Side-chain replacements in a nanobody against FliT

The starting design is a 126-residue nanobody that sits against the helices of the flagellar protein FliT from Pseudidiomarina, mainly through its CDR2 and CDR3 loops.

Target sequence: MSYQALLEHSNKMLDSVRNGDWDTLIETEVEYVREVERLSYAESGVELSDEQKLQKMTLLHTIMDQDREIRERLIERRAKLEETLLSMQKKQQLEHSYRN

Starting nanobody: QVQLVESGGGLVQAGGSLRLSCAASGRTVSDYNMGWFRQAQGKEREFVATIAGSDGFTYYTNSVKGRFTISRDDATNTVYLQMNSLKPEDTAIYYCAANGKGKWLFVFRADYMDYWGQGTQVTVSS

A model of the two together, with the target as the first chain:
């Protein structure tokens, strides 16, 4: 089991969103979720050492910072797509109105 | 099934304090990862703070670290968010949320929360 593997997936998701590689982001998130679930079950009923607790806290802070940037970029992408779709709909409506 | 009810929101001057409460019914709060999210007008719901796992780890988004404190009281089955040094940018609807223990690494992600309260409005005037 490896907290480093979670960080590696999170790093890949961040790189993907920074480069606009949405397909890689989606694929990597699927594996990330599976790894989190696997780690969570492995920790069930196990007492963590002080060192393991510190590693977990450090990891969560890093992942949380990365998730914030990923979410910001996804919000920007969705807003841009919505703007484009609305522009296309207005253009169609104007063309229909003028031709009638 | 767990039901979450927030309270304690209101209007406060900048620099002031509020304490939000999230009363849980149906199940014990220690059986869940509990958190607070907020949504400002026109923005996405964002993570604020969590108290997670059987060991009760707490985590805060950077903008509230040092100002907000999350806690839980098993005797009253309630989670609290103490908000100090409030700023106008803290104005939002604040939501209590919960997910199962196995999802502790997802407590900062709204899309992985299983249960939500109705929200309580916090307004910070300048």
């Amino acid at each position: 089991m490896s907290y480093q593997a979670l960080l590696e997936h999170s790093n890949k998701m961040l790189d993907s969103v920074r480069n606009g590689d949405w397909d890689t982001l989606i694929e990597t998130e699927v594996e990330y979720v599976r790894e989190v679930e696997r780690l969570s079950y492995a920790e069930s009923g196990v007492e963590l050492s002080d060192e393991q607790k510190l590693q977990k806290m450090t990891l969560l802070h890093t992942i949380m910072d990365q998730d914030r940037e990923i979410r910001e970029r996804l919000i920007e992408r969705r807003a841009k797509l919505e703007e484009t779709l609305l522009s296309m709909q207005k253009k169609q409506q104007l063309e229909h109105s003028y031709r009638n | 099934q767990v039901q979450l009810v927030e309270s304690g929101g209101g209007l406060v001057q900048a620099g002031g304090s509020l304490r939000l409460s999230c009363a849980a019914s149906g199940r014990t709060v220690s059986d869940y990862n509990m958190g607070w999210f907020r949504q400002a007008q026109g923005k996405e719901r964002e993570f604020v703070a969590t108290i997670a796992g059987s060991d009760g780890f707490t985590y805060y988004t950077n903008s509230v670290k040092g100002r907000f404190t999350i806690s839980r009281d098993d005797a009253t089955n309630t989670v609290y968010l103490q908000m100090n040094s409030l700023k106008p940018e803290d104005t939002a609807i604040y939501y209590c949320a919960a997910n199962g223990k196995g999802k502790w690494l997802f407590v900062f992600r709204a899309d992985y929360m299983d249960y939500w309260g109705q929200g309580t409005q916090v307004t910070v005037s300048s």

All structures and binding effects here come from computation rather than measurement. Numbering is sequential along each chain and follows no antibody scheme.

In CDR3, W104, L105, F106 and F108 lie on a largely nonpolar target surface, and R109 forms salt bridges with target E29 and D67. In CDR2, F57 and Y59 meet target M57 and H61, while framework E44 pairs with target R78.

The first variant combines G102V and A110L in CDR3. The backbone of G102 hydrogen-bonds to target S40, and A110 has no lasting contact. I'd call the pair neutral for predicted binding, so the starting design stays. V102 touches target E37, S40 and Y41, but the hydrogen bond goes and Y59 leaves target H61, so gains and losses may cancel.

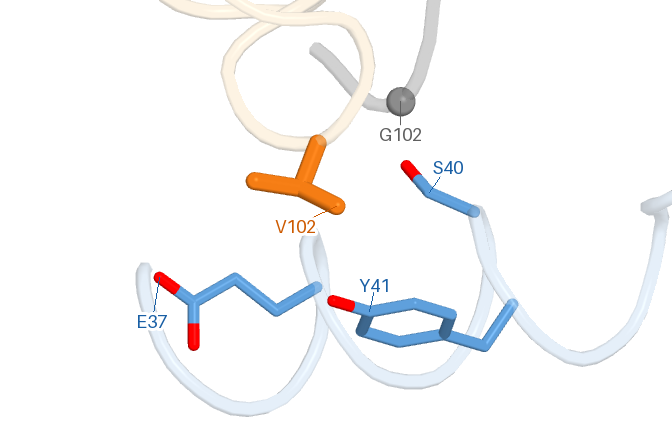
G102V beside target E37, S40 and Y41, with the old side chain gray, the new one orange and target residues blue. Dashes in these pictures mark polar contacts in a single prediction; the discussion ignores those that don't recur across predictions.

W104S and R109I replace a tryptophan that touches target Y3, E43 and K56, and the arginine paired with target E29 and D67. For this pair, predicted binding is lower. The variant cannot be placed reliably, perhaps because a broad ring and a charge disappear together.

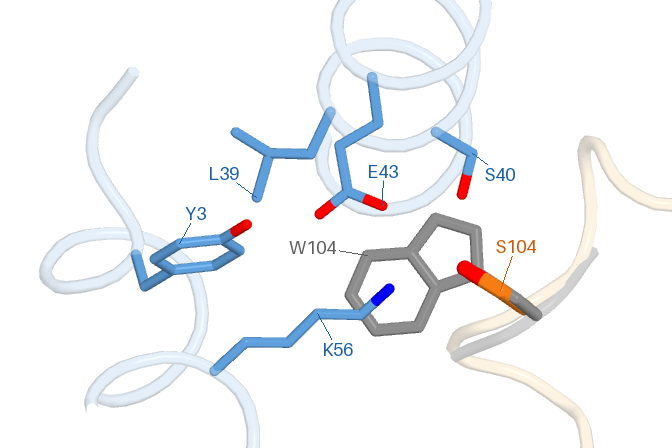
W104S with target Y3, E43 and K56.

D55I and Y59R change CDR2, where D55 grazes target K53 and K56 and Y59 rests on target H61. For this variant, expected affinity falls relative to the starting design. Its position is uncertain, though making the loop more positive near target lysines could be unfavorable.

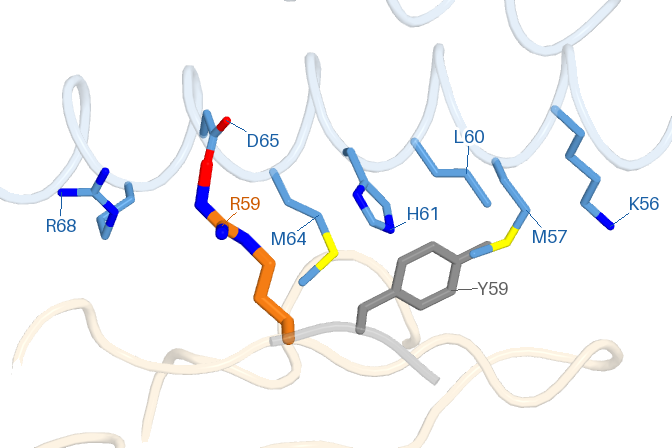
Y59R with target L60, H61 and M64.

L105V and F106L shrink two CDR3 side chains. Both touch target V36, and F106 also meets target Y32 and V33. I'd call the pair a predicted winner, and it becomes the best design so far. Both new residues keep target V36, and V105 adds target L6. Smaller nonpolar groups may let the loop seat more comfortably, though neither replacement can be credited alone.

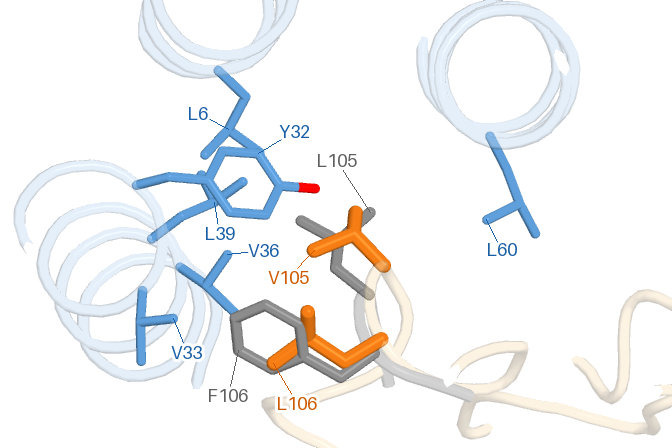
L105V and F106L with target L6, Y32, V33 and V36.

On that background come Y59P and G102L. Y59 now lies against target L60, H61 and M64, while G102 skims target V36 and S40. For this pair, computed binding is steady, and neither is kept. P59 retains only target L60, but L102 nestles against target S40 with a backbone hydrogen bond. New salt bridges, from binder E44 to target R71 and binder D55 to target K56, may also offset the lost ring.

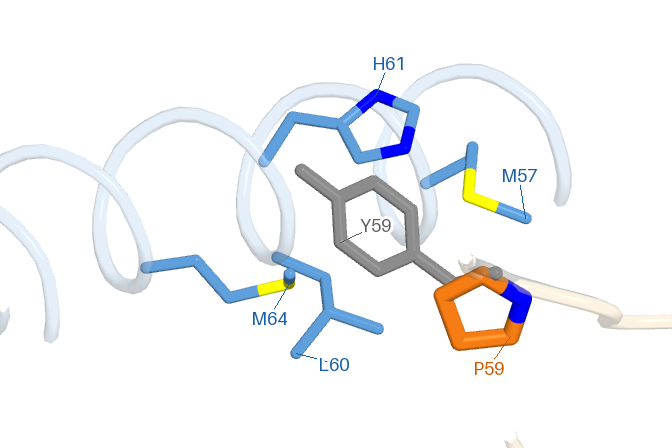
Y59P with target L60, H61 and M64.

The next variant carries W104Y, V105L, F108H and R109Y. W104 touches target Y3, K56 and L60, and V105 target L6 and V36. F108 covers target L60, I63, M64 and D67, beside the salt bridges of R109. Predicted affinity falls relative to the best design so far. H108 and Y109 both hydrogen-bond to target D67, probably a poor exchange for charge pairing and wider nonpolar contact.

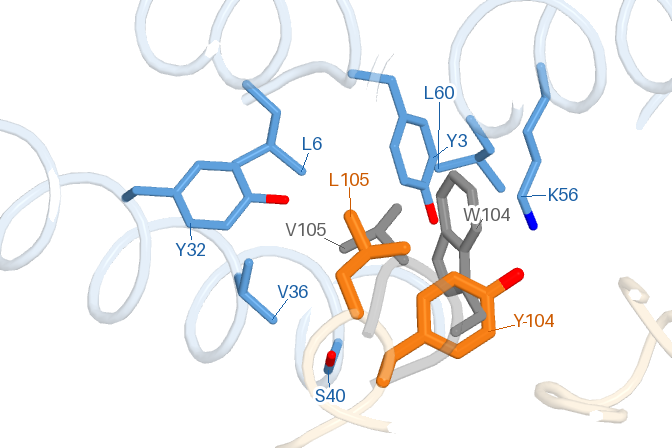
W104Y and V105L with target Y3, L6, V36 and L60.

Y59N, W104Y, F108I and Y112F each replace an aromatic residue. Y59, W104 and F108 all touch target L60, while Y112 meets target V33 and hydrogen-bonds to target E29. I'd call this set a loser for modelled binding. No dependable complex emerges, so the missing hydroxyl at 112 and the lost rings at 59 and 108 are only suspects.

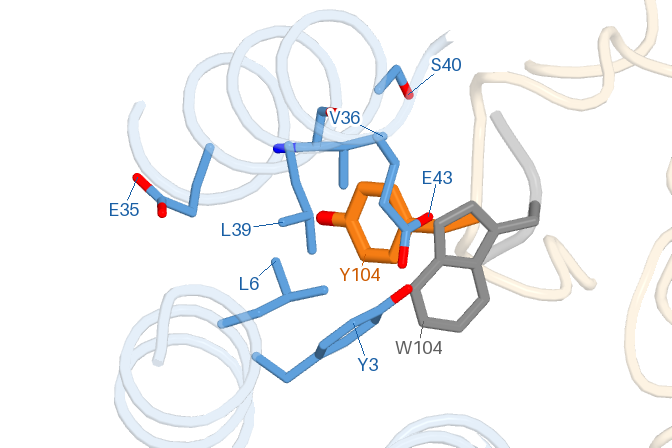
W104Y with target Y3, L39 and E43.

F108H and R109Y now appear by themselves, replacing the ring over target I63 and M64 and the charge between target E29 and D67. For this pair, predicted binding is lower. The new contacts are uncertain, but histidine is more polar than phenylalanine and tyrosine cannot form the arginine's salt bridges, so either could contribute.

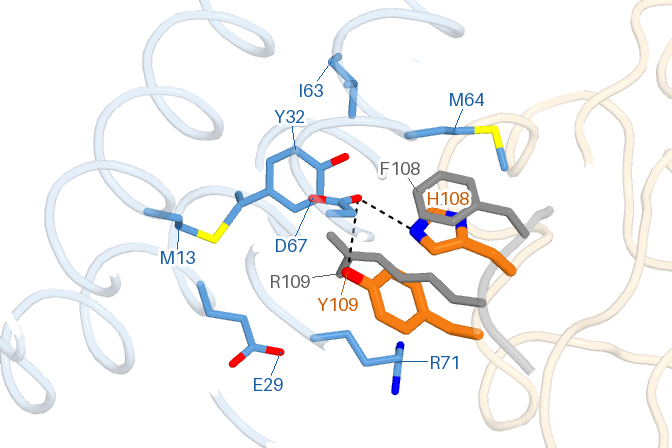
F108H and R109Y with target E29, M64 and D67.

T58L and R109Y change a CDR2 threonine with no regular target partner and the same salt-bridging arginine, which also leans on target Y32. For this variant, expected affinity falls. It finds no convincing placement. Losing the charge is the likelier cause, although T58L cannot be ruled out.

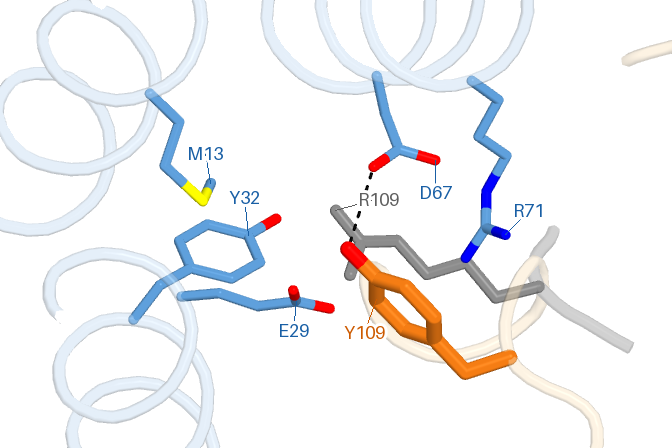
R109Y with target E29, Y32 and D67.

Y59N alone swaps the ring against target L60, H61 and M64 for a short amide. I'd call it a predicted loser, and it leaves the binding geometry unresolved. Since proline is tolerated here alongside G102L, a tyrosine may not be essential. A small polar group may simply suit this mostly nonpolar patch poorly.

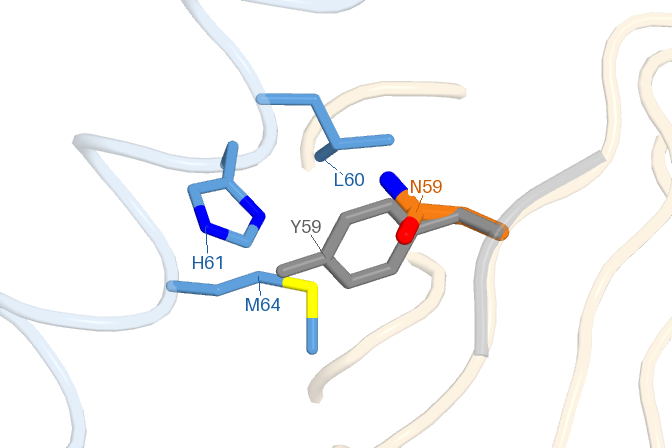
Y59N laid onto the earlier design's pose, with target L60, H61 and M64.

G102S, L106W, F108I and Y112R span CDR3. G102 brushes target S40, L106 touches target V36, F108 covers the patch around target M64, and Y112 hydrogen-bonds to target E29. For this set, computed binding is lower. S102 gains a hydrogen bond to target S40 and R112 a salt bridge to target E29, yet the nanobody shifts. W106 lands on target L60 and M64, and V105 leaves target L6. The tryptophan may be too bulky for the earlier seating.

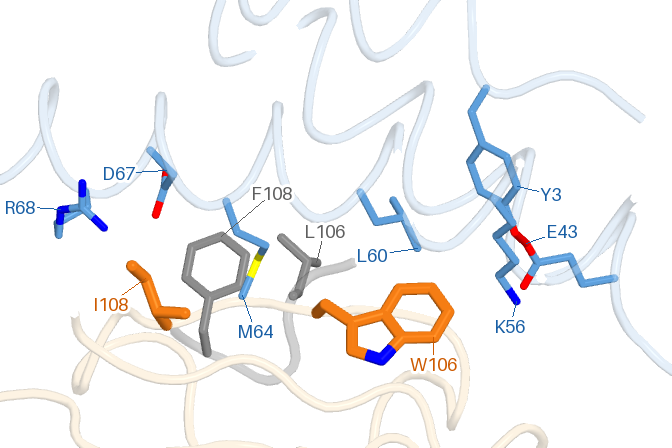
F108I and L106W with target L60, M64, D67 and R68.

D55Y, Y59H, V107Y and F108K alter both loops. D55 forms a salt bridge with target K53, Y59 and F108 share target L60 and M64, and V107 has no stable contact. For this variant, predicted affinity falls sharply. No trustworthy structure results, but putting lysine on a largely nonpolar patch while removing a salt bridge is plausibly costly.

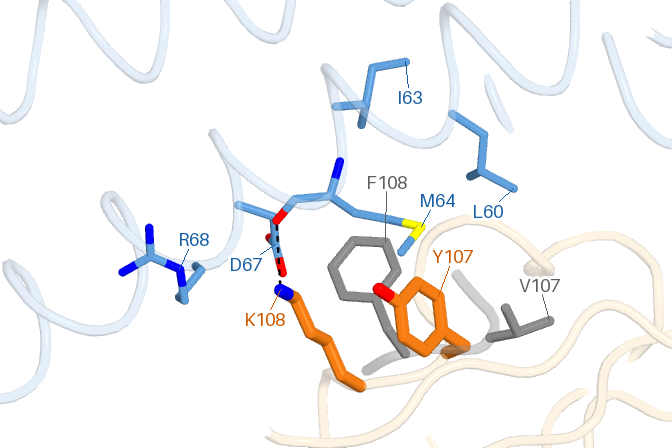
F108K and V107Y with target L60, I63, M64 and D67.

G102L and Y112M replace the glycine near target V36 and S40 and the tyrosine touching target E29 and V33. I'd call the pair a loser for predicted binding. The new contacts cannot be read with confidence. G102L appears in an earlier neutral variant, which points tentatively to the loss of the tyrosine's ring and hydrogen bond.

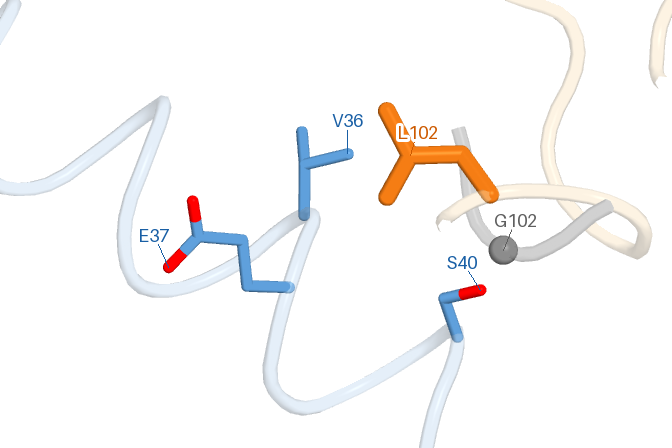
G102L with target V36, E37 and S40.

G56M, W104Y, F108M and A110P come together. G56 and A110 have no persistent contacts, W104 touches target Y3, K56 and L60, and F108 touches target L60, I63, M64 and D67. For this set, predicted binding is higher, and all four enter the best design so far. Y104 moves to target M64, and M108 lies along target M64, D67 and R68. In CDR2, F57 gains target H61 and Y59 hydrogen-bonds to the backbone of target D65. Flexible methionine and stiffening proline may help the loops fit this helix, but the credit belongs to the group.

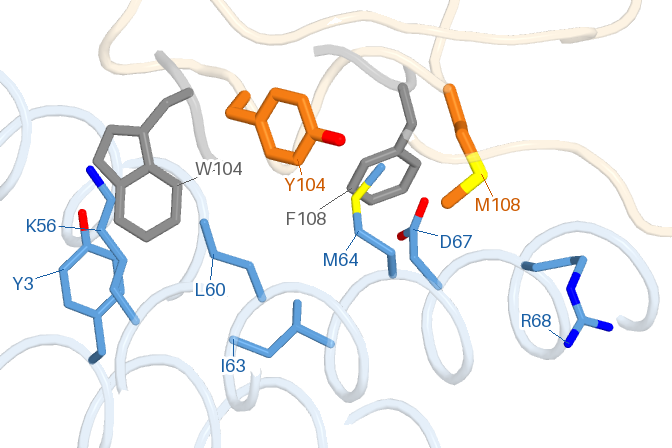
F108M and W104Y with target L60, M64, D67 and R68.

M56G, V107I, M108N and R109Y follow. M56 lacks a regular partner, V107 grazes target M64, M108 holds its new contacts, and R109 still bridges target E29 and D67. For this variant, modelled affinity falls relative to the best design so far. N108 hydrogen-bonds to the backbone of target M64 and Y109 rests against target D67, which probably fails to repay the lost methionine packing and salt bridges.

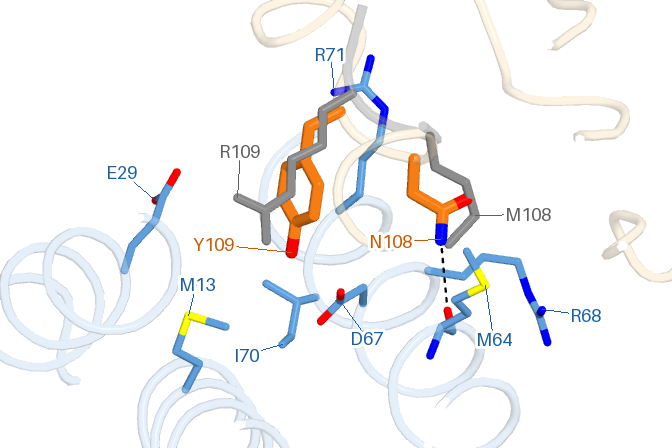
M108N and R109Y with target E29, M64, D67 and R68.

G102Y and K103R replace residues that lightly touch target V36, with G102 also near target S40. I'd call the pair a predicted loser. Y102 reaches target S40 and S44, and R103 forms a salt bridge with target E37, while V105 loses target Y32. These contacts do not clearly explain the decline.

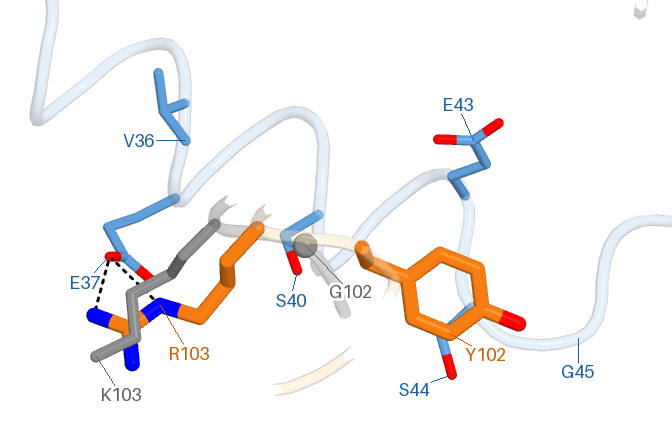
G102Y and K103R with target E37, S40 and S44.

R109T alone replaces the arginine that pairs with target E29 and D67 but also sits near the positive target R71. For R109T, computed binding is lower. T109 touches target R71, the salt bridges vanish, and Y104 and V105 lose target M64 and I63, respectively. Attraction to the acidic residues apparently outweighs the nearby repulsion, and may also hold the loop in place.

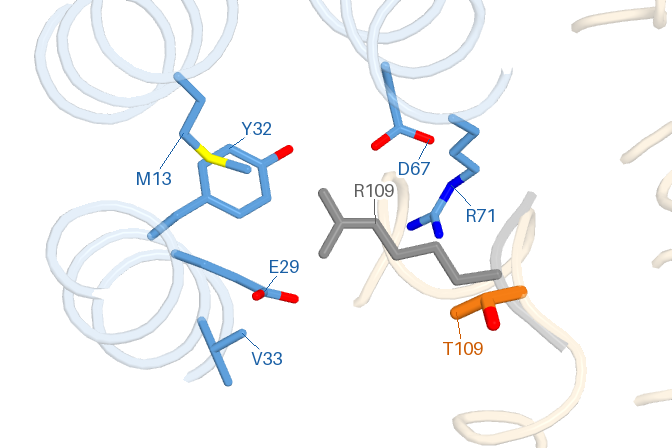
R109T with target E29, D67 and R71.

A52P changes a CDR2 alanine that makes no sustained contact with the target. For this variant, predicted affinity rises greatly, and the replacement is kept. P52 has no lasting contact either, but nearby M56 and F57 now reach target L60, and framework E44 adds packing against target R78. Proline restricts the backbone, so it may favor a loop shape that presents its neighbors well.

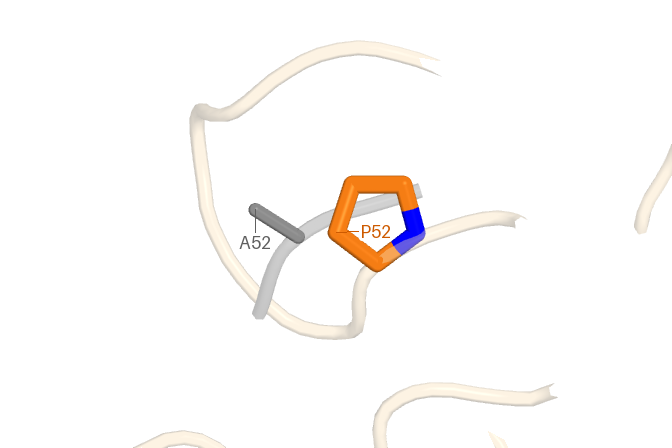
A52P, with no target residue close enough to be drawn.

The best design overall carries A52P, G56M, W104Y, L105V, F106L, F108M and A110P. It is predicted to bind far better than the start, with a confidently modelled interface.

Final nanobody: QVQLVESGGGLVQAGGSLRLSCAASGRTVSDYNMGWFRQAQGKEREFVATIPGSDMFTYYTNSVKGRFTISRDDATNTVYLQMNSLKPEDTAIYYCAANGKGKYVLVMRPDYMDYWGQGTQVTVSS

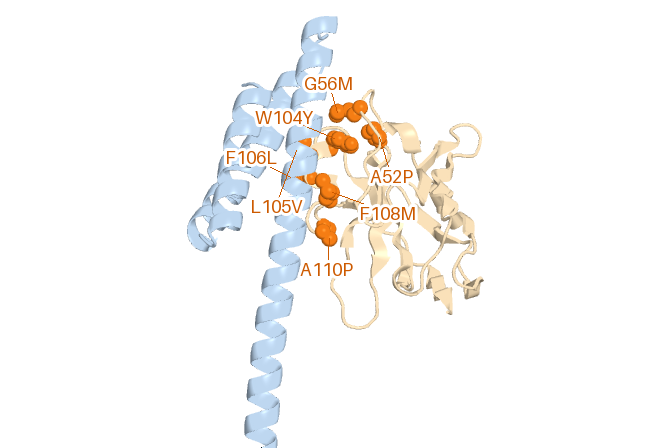
The whole final complex, with the target pale blue, the binder pale orange and side chains that differ from the start as orange spheres.

The predictions favor a binder that covers the target helix around L60 and M64 with nonpolar and aromatic side chains, here M56, F57, Y59, Y104 and M108, with Y59 also hydrogen-bonding to target D65 and R68. Around target V36 they favor the modest aliphatic pair V105 and L106, with Y112 beside target V33. They favor arginine at binder position 109 for target E29 and D67, and proline at 52, probably to shape CDR2. Binder E44 keeps its salt bridge with target R78, though no variant tests it.

They disfavor removing the charge at 109 or putting asparagine at 59. Variants with polar or charged residues at 108, tryptophan at 106 or no tyrosine at 112 also fare worse, although always with other replacements present. Extra contacts from position 102 bring no predicted gain in any combination tried.